# Designing a nanobody against acyl carrier protein

The target is acyl carrier protein from Synechococcus sp.

Target sequence: MSQEILEKVRSIVAEQLSVDAAEVKPESNFQNDLGADSLDTVELVMALEEAFDIEIPDEAAEGIATVGDAVSYIQEKKG

Starting nanobody, numbered sequentially rather than by an antibody scheme: DVQLVESGGGLVQPGGSLRLSCAASESISSVKYEAWYRQGPGEQRELVAVITESGKAFYADSVKGRFTISRDNAKNMVYLLMSNLRPEDTAVYYCNRLNGEPWGQGTQVTVSS

Predicted complex (target, then binder):
């Protein structure tokens, strides 16, 4: 897992969900642990697409439940 | 430049319904996100609903089950059907592509008994 990607994702997640960065861990579930609702998730996906200059189709977004899932997807698309 | 023009607002009683329209000056068929925001008196603009290119819709908890976002790519239109309206839904409604500027004039919705 790239630490550069992880740290950037953590920052974006903390900002978008208004949580402390310390609460944002690879195992953190956006909905269950970080309190994201469905709009939060859409805004988060868009923020990640823009930050990393990638596209996250709806099907792929459905598979992104944790911070680690997001990092893994981004690593796959950047790699 | 794309222009987004909101319409369909008005005065309605609590429990009533309205359908808002957003006319785009260019094709929306490849636009990833179409959204409705609203801004109440003295409040900041807030995201209310999003529809994706594939037609999947997402809603703020405050409007879930009452509002329906849809898009008609052939007419370059995005709609927000609002049902069971409440006084707290009173706001100027704006359509946007989740990209901020530019904002249209918006369309005023007033829910008052």
């Amino acid at each position: 897992m790239s630490q550069e990607i992880l740290e950037k994702v953590r920052s974006i997640v903390a900002e978008q969900l208004s949580v402390d960065a310390a609460e944002v861990k690879p195992e953190s579930n956006f909905q269950n642990d970080l309190g994201a609702d469905s709009l939060d998730t859409v805004e988060l996906v868009m923020a990640l697409e823009e930050a990393f200059d990638i596209e996250i189709p709806d099907e792929a977004a459905e598979g992104i439940a944790t911070v680690g899932d997001a990092v893994s997807y981004i690593q796959e698309k950047k790699g | 430049d794309v222009q987004l023009v909101e319409s369909g607002g008005g005065l309605v009683q609590p429990g009533g319904s309205l359908r808002l329209s957003c006319a785009a000056s260019e094709s929306i068929s490849s636009v990833k996100y179409e959204a409705w925001y609203r801004q109440g008196p003295g409040e900041q603009r807030e995201l209310v609903a999003v529809i994706t290119e594939s037609g999947k819709a997402f809603y703020a908890d405050s409007v879930k089950g009452r509002f329906t976002i849809s898009r008609d790519n052939a007419k370059n239109m995005v709609y927000l059907l609002m049902s069971n309206l409440r006084p707290e839904d009173t706001a100027v409604y704006y359509c946007n592509r989740l990209n901020g500027e530019p904002w249209g004039q918006g369309t005023q919705v007033t829910v008052s008994s």

All structures and effects on binding here are computed, not measured.

## The CDR loops facing target Ser38 to Glu50

Problem 1. State whether the binder mutations Ser54Gly/Leu98Ile/Asn99Tyr are favourable or unfavourable for binding.

Solution. Unfavourable, by prediction, so the starting design remains the current lead. There, Ser54 in CDR2 hydrogen-bonds to target Asp58, while in CDR3 Leu98 rests against target Met46 and Asn99 grazes it. The variant cannot be placed reliably on the target, and no single mutation can be blamed.

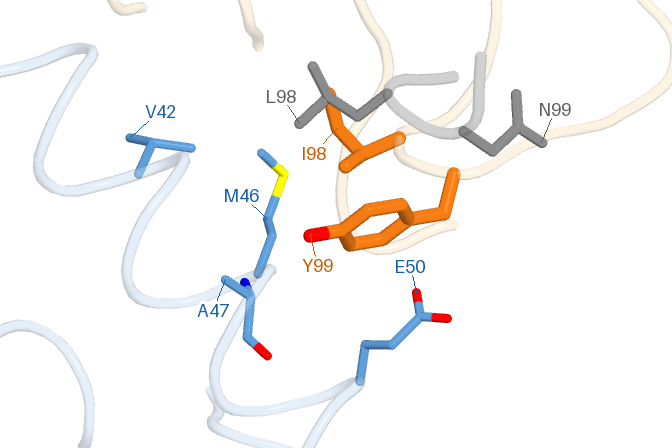
Leu98Ile and Asn99Tyr near target Met46 and Glu50, with old side chains gray, new ones orange and target residues blue. In every panel, a dashed line is a polar contact in that particular model; the text goes by what most predictions agree on, which may be fewer bonds.

Problem 2. Is Phe58Thr bad news for binding?

Solution. No, it is predicted to be good news, and this variant becomes the current lead. In CDR2, Phe58 lies against target Ser38 and Val42. Threonine keeps both contacts and adds target Leu39, suggesting that a compact, branched side chain fits this helix better. Elsewhere, binder Asn99 settles against target Met46, and binder Val50 loses target Leu39.

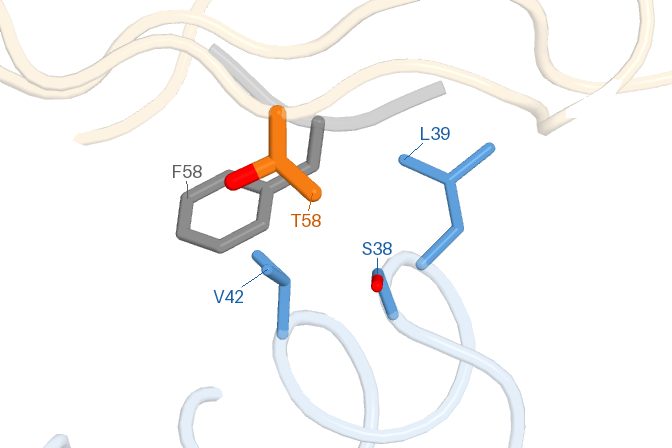
Phe58Thr beside target Ser38, Leu39 and Val42.

Problem 3. With Asn99Arg, is binding tightened or loosened?

Solution. Loosened, according to the model, so Asn99 stays. Arginine keeps the contact with target Met46 and adds a salt bridge to target Glu50. That pairing may not repay the cost of immobilising a long, well-hydrated side chain.

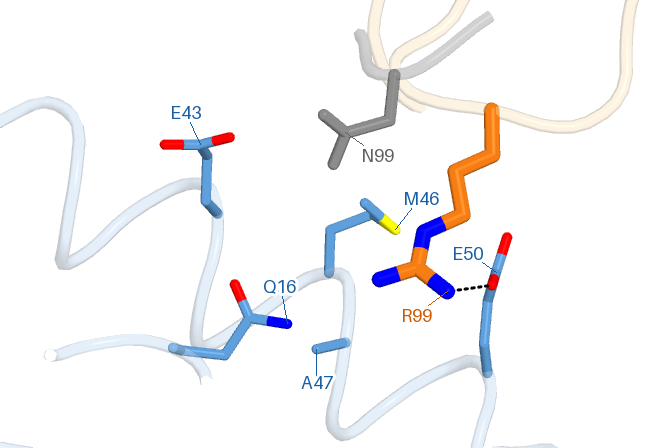
Asn99Arg with target Glu43, Met46 and Glu50.

Problem 4. Determine whether Tyr33Asn/Thr58Arg/Leu98Phe retains, exceeds or falls short of the current lead's binding.

Solution. Its predicted binding falls far short, and it is dropped. In the lead, Tyr33 of CDR1 covers target Val42, Met46 and Glu49 and hydrogen-bonds to that glutamate. Binder Thr58 and Leu98 lean on the same helix. No dependable complex emerges with all three replaced, so their separate costs are unknown.

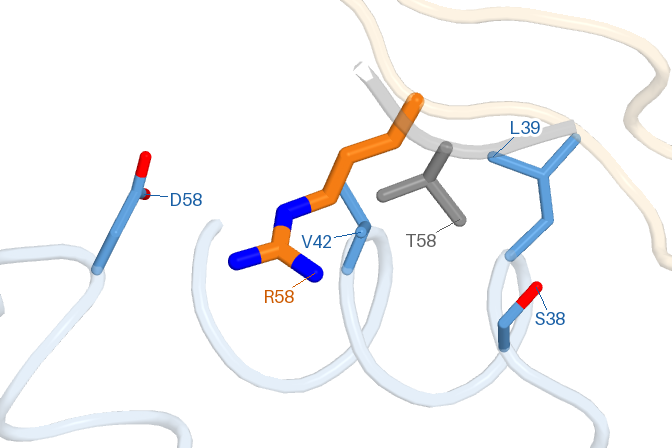
Thr58Arg with target Ser38, Leu39, Val42 and Asp58.

## Around target Asp58, Glu62 and Met46

Problem 5. Explain briefly how Ser54Gly changes binding.

Solution. It boosts predicted binding and joins the lead. Serine's hydrogen bond to target Asp58 disappears, and glycine only brushes that residue, so the contacts do not explain the gain. Glycine may permit a more comfortable turn in CDR2.

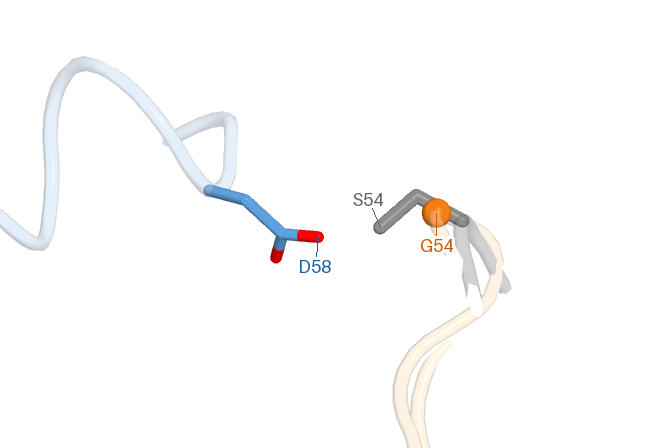
Ser54Gly next to target Asp58.

Problem 6. Any binding benefit from Asn99Arg with Gly54 in place?

Solution. None; it is a predicted liability and is left out. Like asparagine, arginine touches target Met46, but here it forms no salt bridge. Its neighbour Leu98 also loses contact with target Glu43, which may contribute.

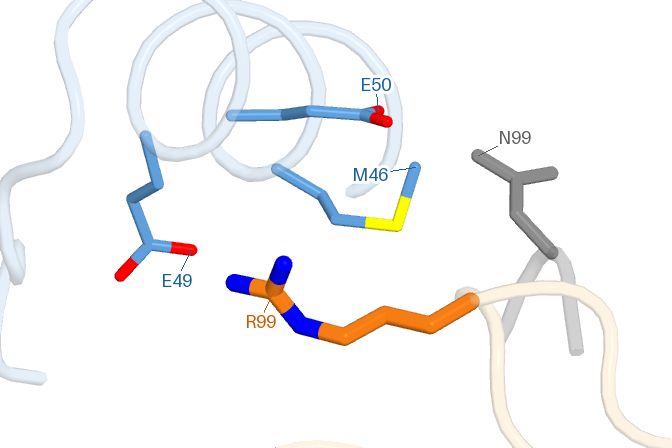
Asn99Arg near target Met46, Glu49 and Glu50, with the old binder laid onto the new pose.

Problem 7. State whether Glu53Ser/Lys56Leu/Asn99Arg is favourable or unfavourable.

Solution. Neither; it looks about neutral in the model, and the lead is unchanged. Binder position 53 has no lasting target contact with either side chain. Also in CDR2, Lys56Leu trades a salt bridge to target Glu62 for packing against target Asp58 and Glu62. Arg99 pairs with target Glu50, while binder Leu98 again loses target Glu43. Gains and losses may cancel.

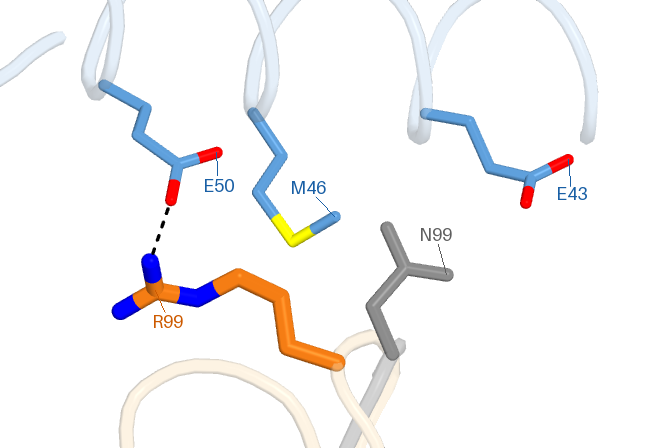
Asn99Arg among target Glu43, Met46 and Glu50.

Problem 8. Is Lys56Leu on its own bad news for binding?

Solution. The prediction is neither good nor bad, so Lys56 stays. Leucine again lies against target Asp58 and Glu62, and this packing appears to be worth about as much as lysine's salt bridge.

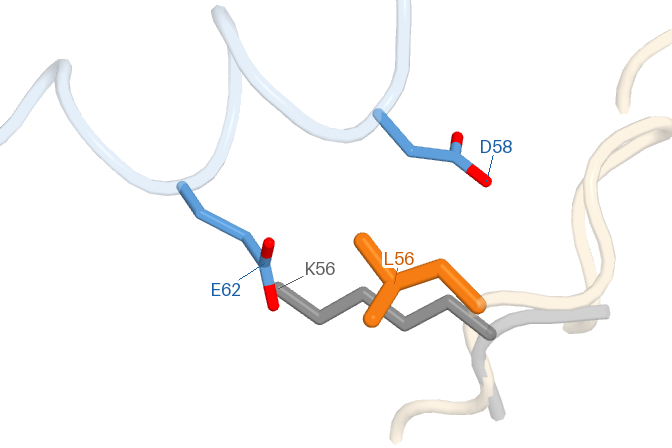
Lys56Leu beside target Asp58 and Glu62.

Problem 9. Does Gly54Ile tighten or loosen binding?

Solution. It loosens predicted binding greatly, and Gly54 is kept. Glycine only skims target Asp58, yet with isoleucine no convincing binding arrangement is found. Since glycine outperforms both serine and isoleucine, this position probably needs minimal bulk or a flexible backbone.

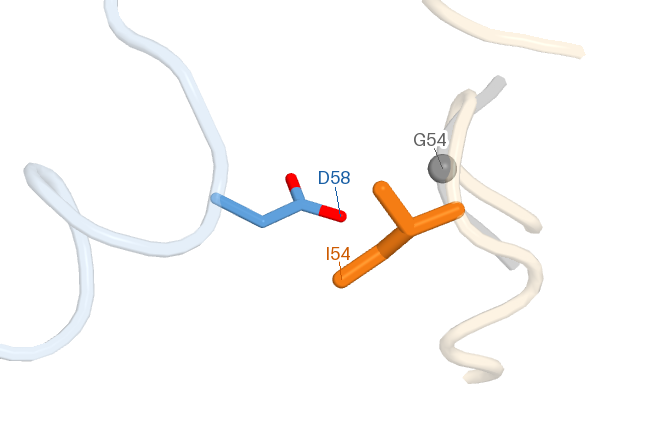
Gly54Ile next to target Asp58.

Problem 10. Determine whether Ser30Gly/Glu34Leu/Lys56Leu retains, exceeds or falls short of the current lead's binding.

Solution. It is predicted to exceed it, and all three mutations are carried forward. Leu56 again swaps the salt bridge for packing on target Asp58 and Glu62. That swap is neutral alone, so the CDR1 mutations at 30 and 34 probably contribute. Neither position steadily touches the target before or after, so any effect may come through loop shape.

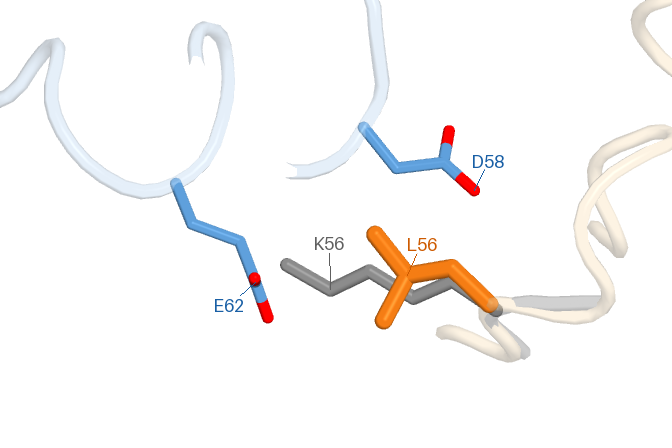
Lys56Leu with target Asp58 and Glu62.

Problem 11. Explain how Thr52Leu changes binding.

Solution. It severely erodes computed binding and is discarded. Thr52 in CDR2 both presses against and hydrogen-bonds to target Asp58. Leucine has no hydroxyl and hardly meets that aspartate, and binder Leu56 loses target Glu62. A small hydrogen-bond donor seems to suit this spot.

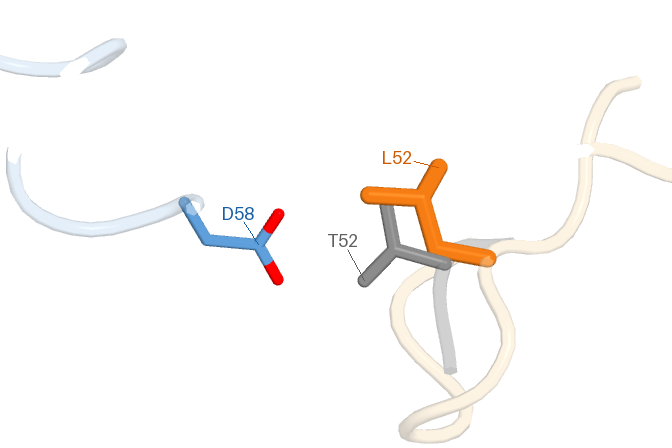
Thr52Leu beside target Asp58.

## Along the target helix bearing Val42, Met46 and Glu49

Problem 12. Any binding benefit from Tyr33Phe/Gly54Ser/Leu56Tyr?

Solution. None; it is a large predicted liability, and the lead stands. The variant removes the hydroxyl that bonds to target Glu49, restores the less favoured serine near target Asp58, and enlarges the side chain facing target Glu62. Without a trustworthy modelled complex, the new contacts are unknown, as is each mutation's share of the loss.

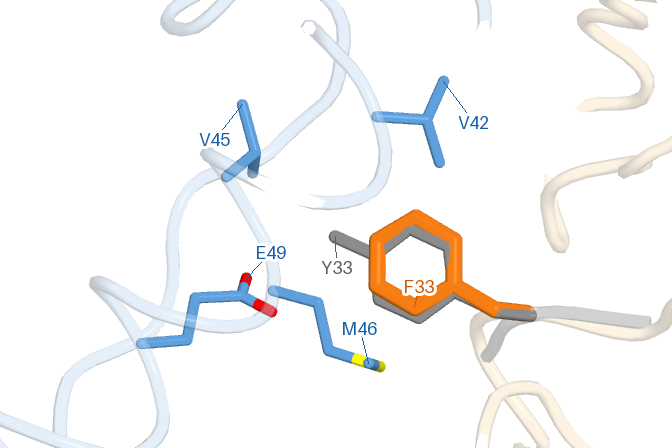
Tyr33Phe with target Val42, Val45, Met46 and Glu49.

Problem 13. State whether Lys32Met is favourable or unfavourable.

Solution. Strongly unfavourable in the prediction, so Lys32 stays. This CDR1 lysine forms a salt bridge with target Glu49 and a hydrogen bond to the backbone of target Ile56. Methionine, similarly long but uncharged, holds no steady contact, and binder Val50 loses target Leu39. The charged tip is probably what matters.

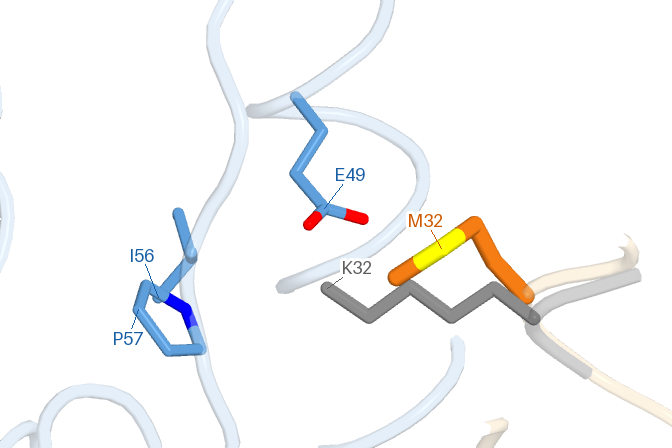
Lys32Met near target Glu49, Ile56 and Pro57.

Problem 14. Is Ser29Ala/Val31Ile/Thr58Ala bad news for binding?

Solution. Yes, the model says so, and the variant is set aside. CDR1 positions 29 and 31 have no regular target partner before or after. Ala58 keeps target Ser38 and Leu39 but loses Val42. The backbone of binder Tyr59 gains a hydrogen bond to target Ser38, while binder Asp61 approaches the like-charged target Asp37. Lost packing and repulsion are plausible causes, though neither is isolated.

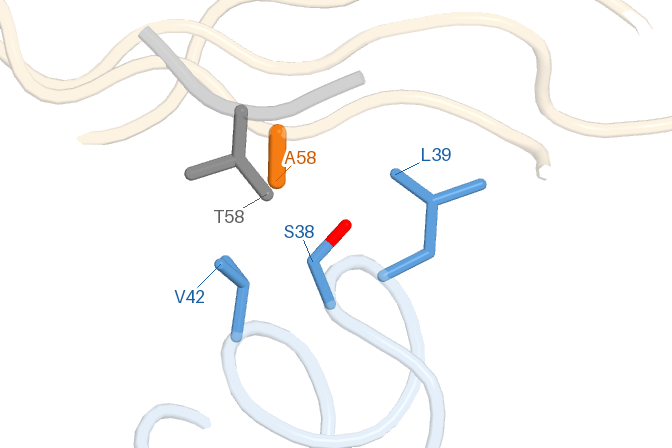
Thr58Ala beside target Ser38, Leu39 and Val42.

Problem 15. With Val31Ile/Glu53Ser/Asn99Arg, is binding tightened or loosened?

Solution. Tightened, by prediction, and this variant becomes the current lead. Binder positions 31 and 53 still make no steady target contact. Arg99 keeps target Met46, but now hydrogen-bonds to target Gln16 and forms a salt bridge with target Glu43. These partners may suit it better than target Glu50, and removing binder Glu53 may ease repulsion from an acidic surface. Asn99Arg alone is unfavourable both times, so the credit belongs to the combination.

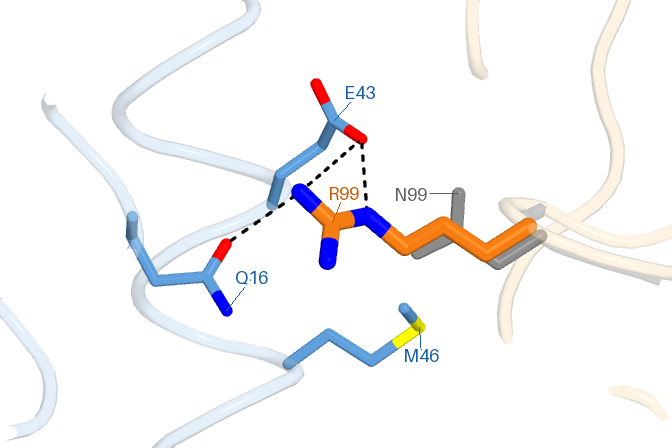
Asn99Arg with target Gln16, Glu43 and Met46.

Problem 16. Determine whether Tyr33Phe alone retains, exceeds or falls short of the current lead's binding.

Solution. It is expected to fall short, so Tyr33 is kept. The ring still covers target Val42, Met46 and Glu49, but the hydrogen bond to Glu49 is gone, which likely explains the loss. Binder Lys32 gains packing against that glutamate, while binder Val50 loses target Leu39.

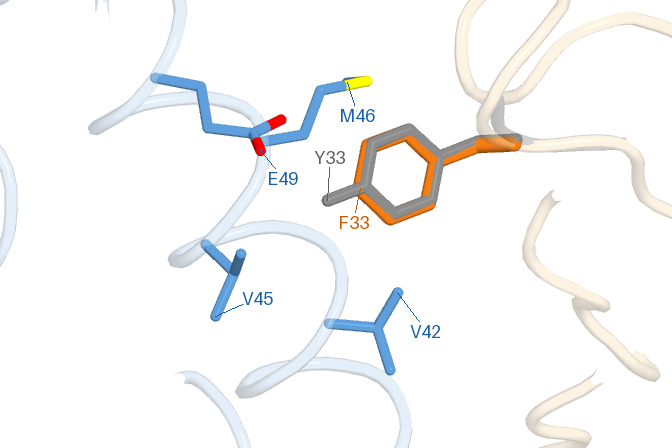
Tyr33Phe beside target Val42, Val45, Met46 and Glu49.

## The whole interface

The best design is the variant from Problem 15, which carries Ser30Gly/Val31Ile/Glu34Leu/Glu53Ser/Ser54Gly/Lys56Leu/Phe58Thr/Asn99Arg. It is predicted to bind far better than the starting nanobody, and its interface is modelled with confidence.

Final sequence: DVQLVESGGGLVQPGGSLRLSCAASESISGIKYLAWYRQGPGEQRELVAVITSGGLATYADSVKGRFTISRDNAKNMVYLLMSNLRPEDTAVYYCNRLRGEPWGQGTQVTVSS

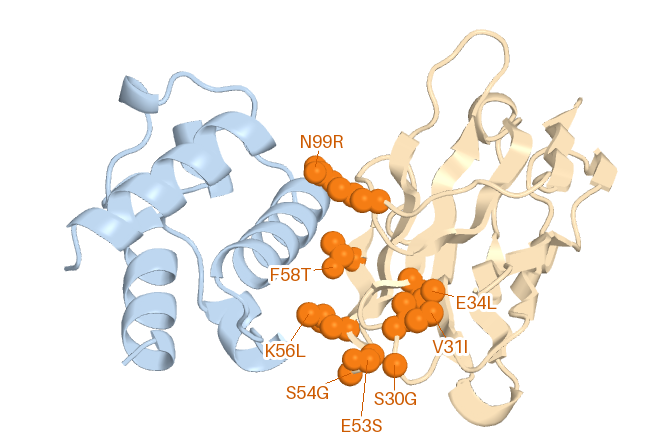
The final complex, with the target pale blue, the binder pale orange and side chains that differ from the start as orange spheres.

The predictions favour a binder that covers the target's hydrophobic Leu39, Val42 and Met46 and offers polar partners to nearby acidic residues. On the binder, that means a positive Lys32 and a hydroxyl-bearing aromatic Tyr33 for target Glu49, and a small donor, Thr52, for target Asp58. Binder Leu47 in the framework, Val50, Thr58 and Leu98 supply packing, with threonine preferred to phenylalanine at 58.

Binder position 54 does best as glycine, and 56 accepts lysine or leucine. Arginine at 99 is favoured only in the combination where it reaches target Gln16 and Glu43. The predictions argue against bulky hydrophobic residues at binder positions 52 and 54, against removing the polar tips at 32 and 33, and against assuming that an extra salt bridge is a gain.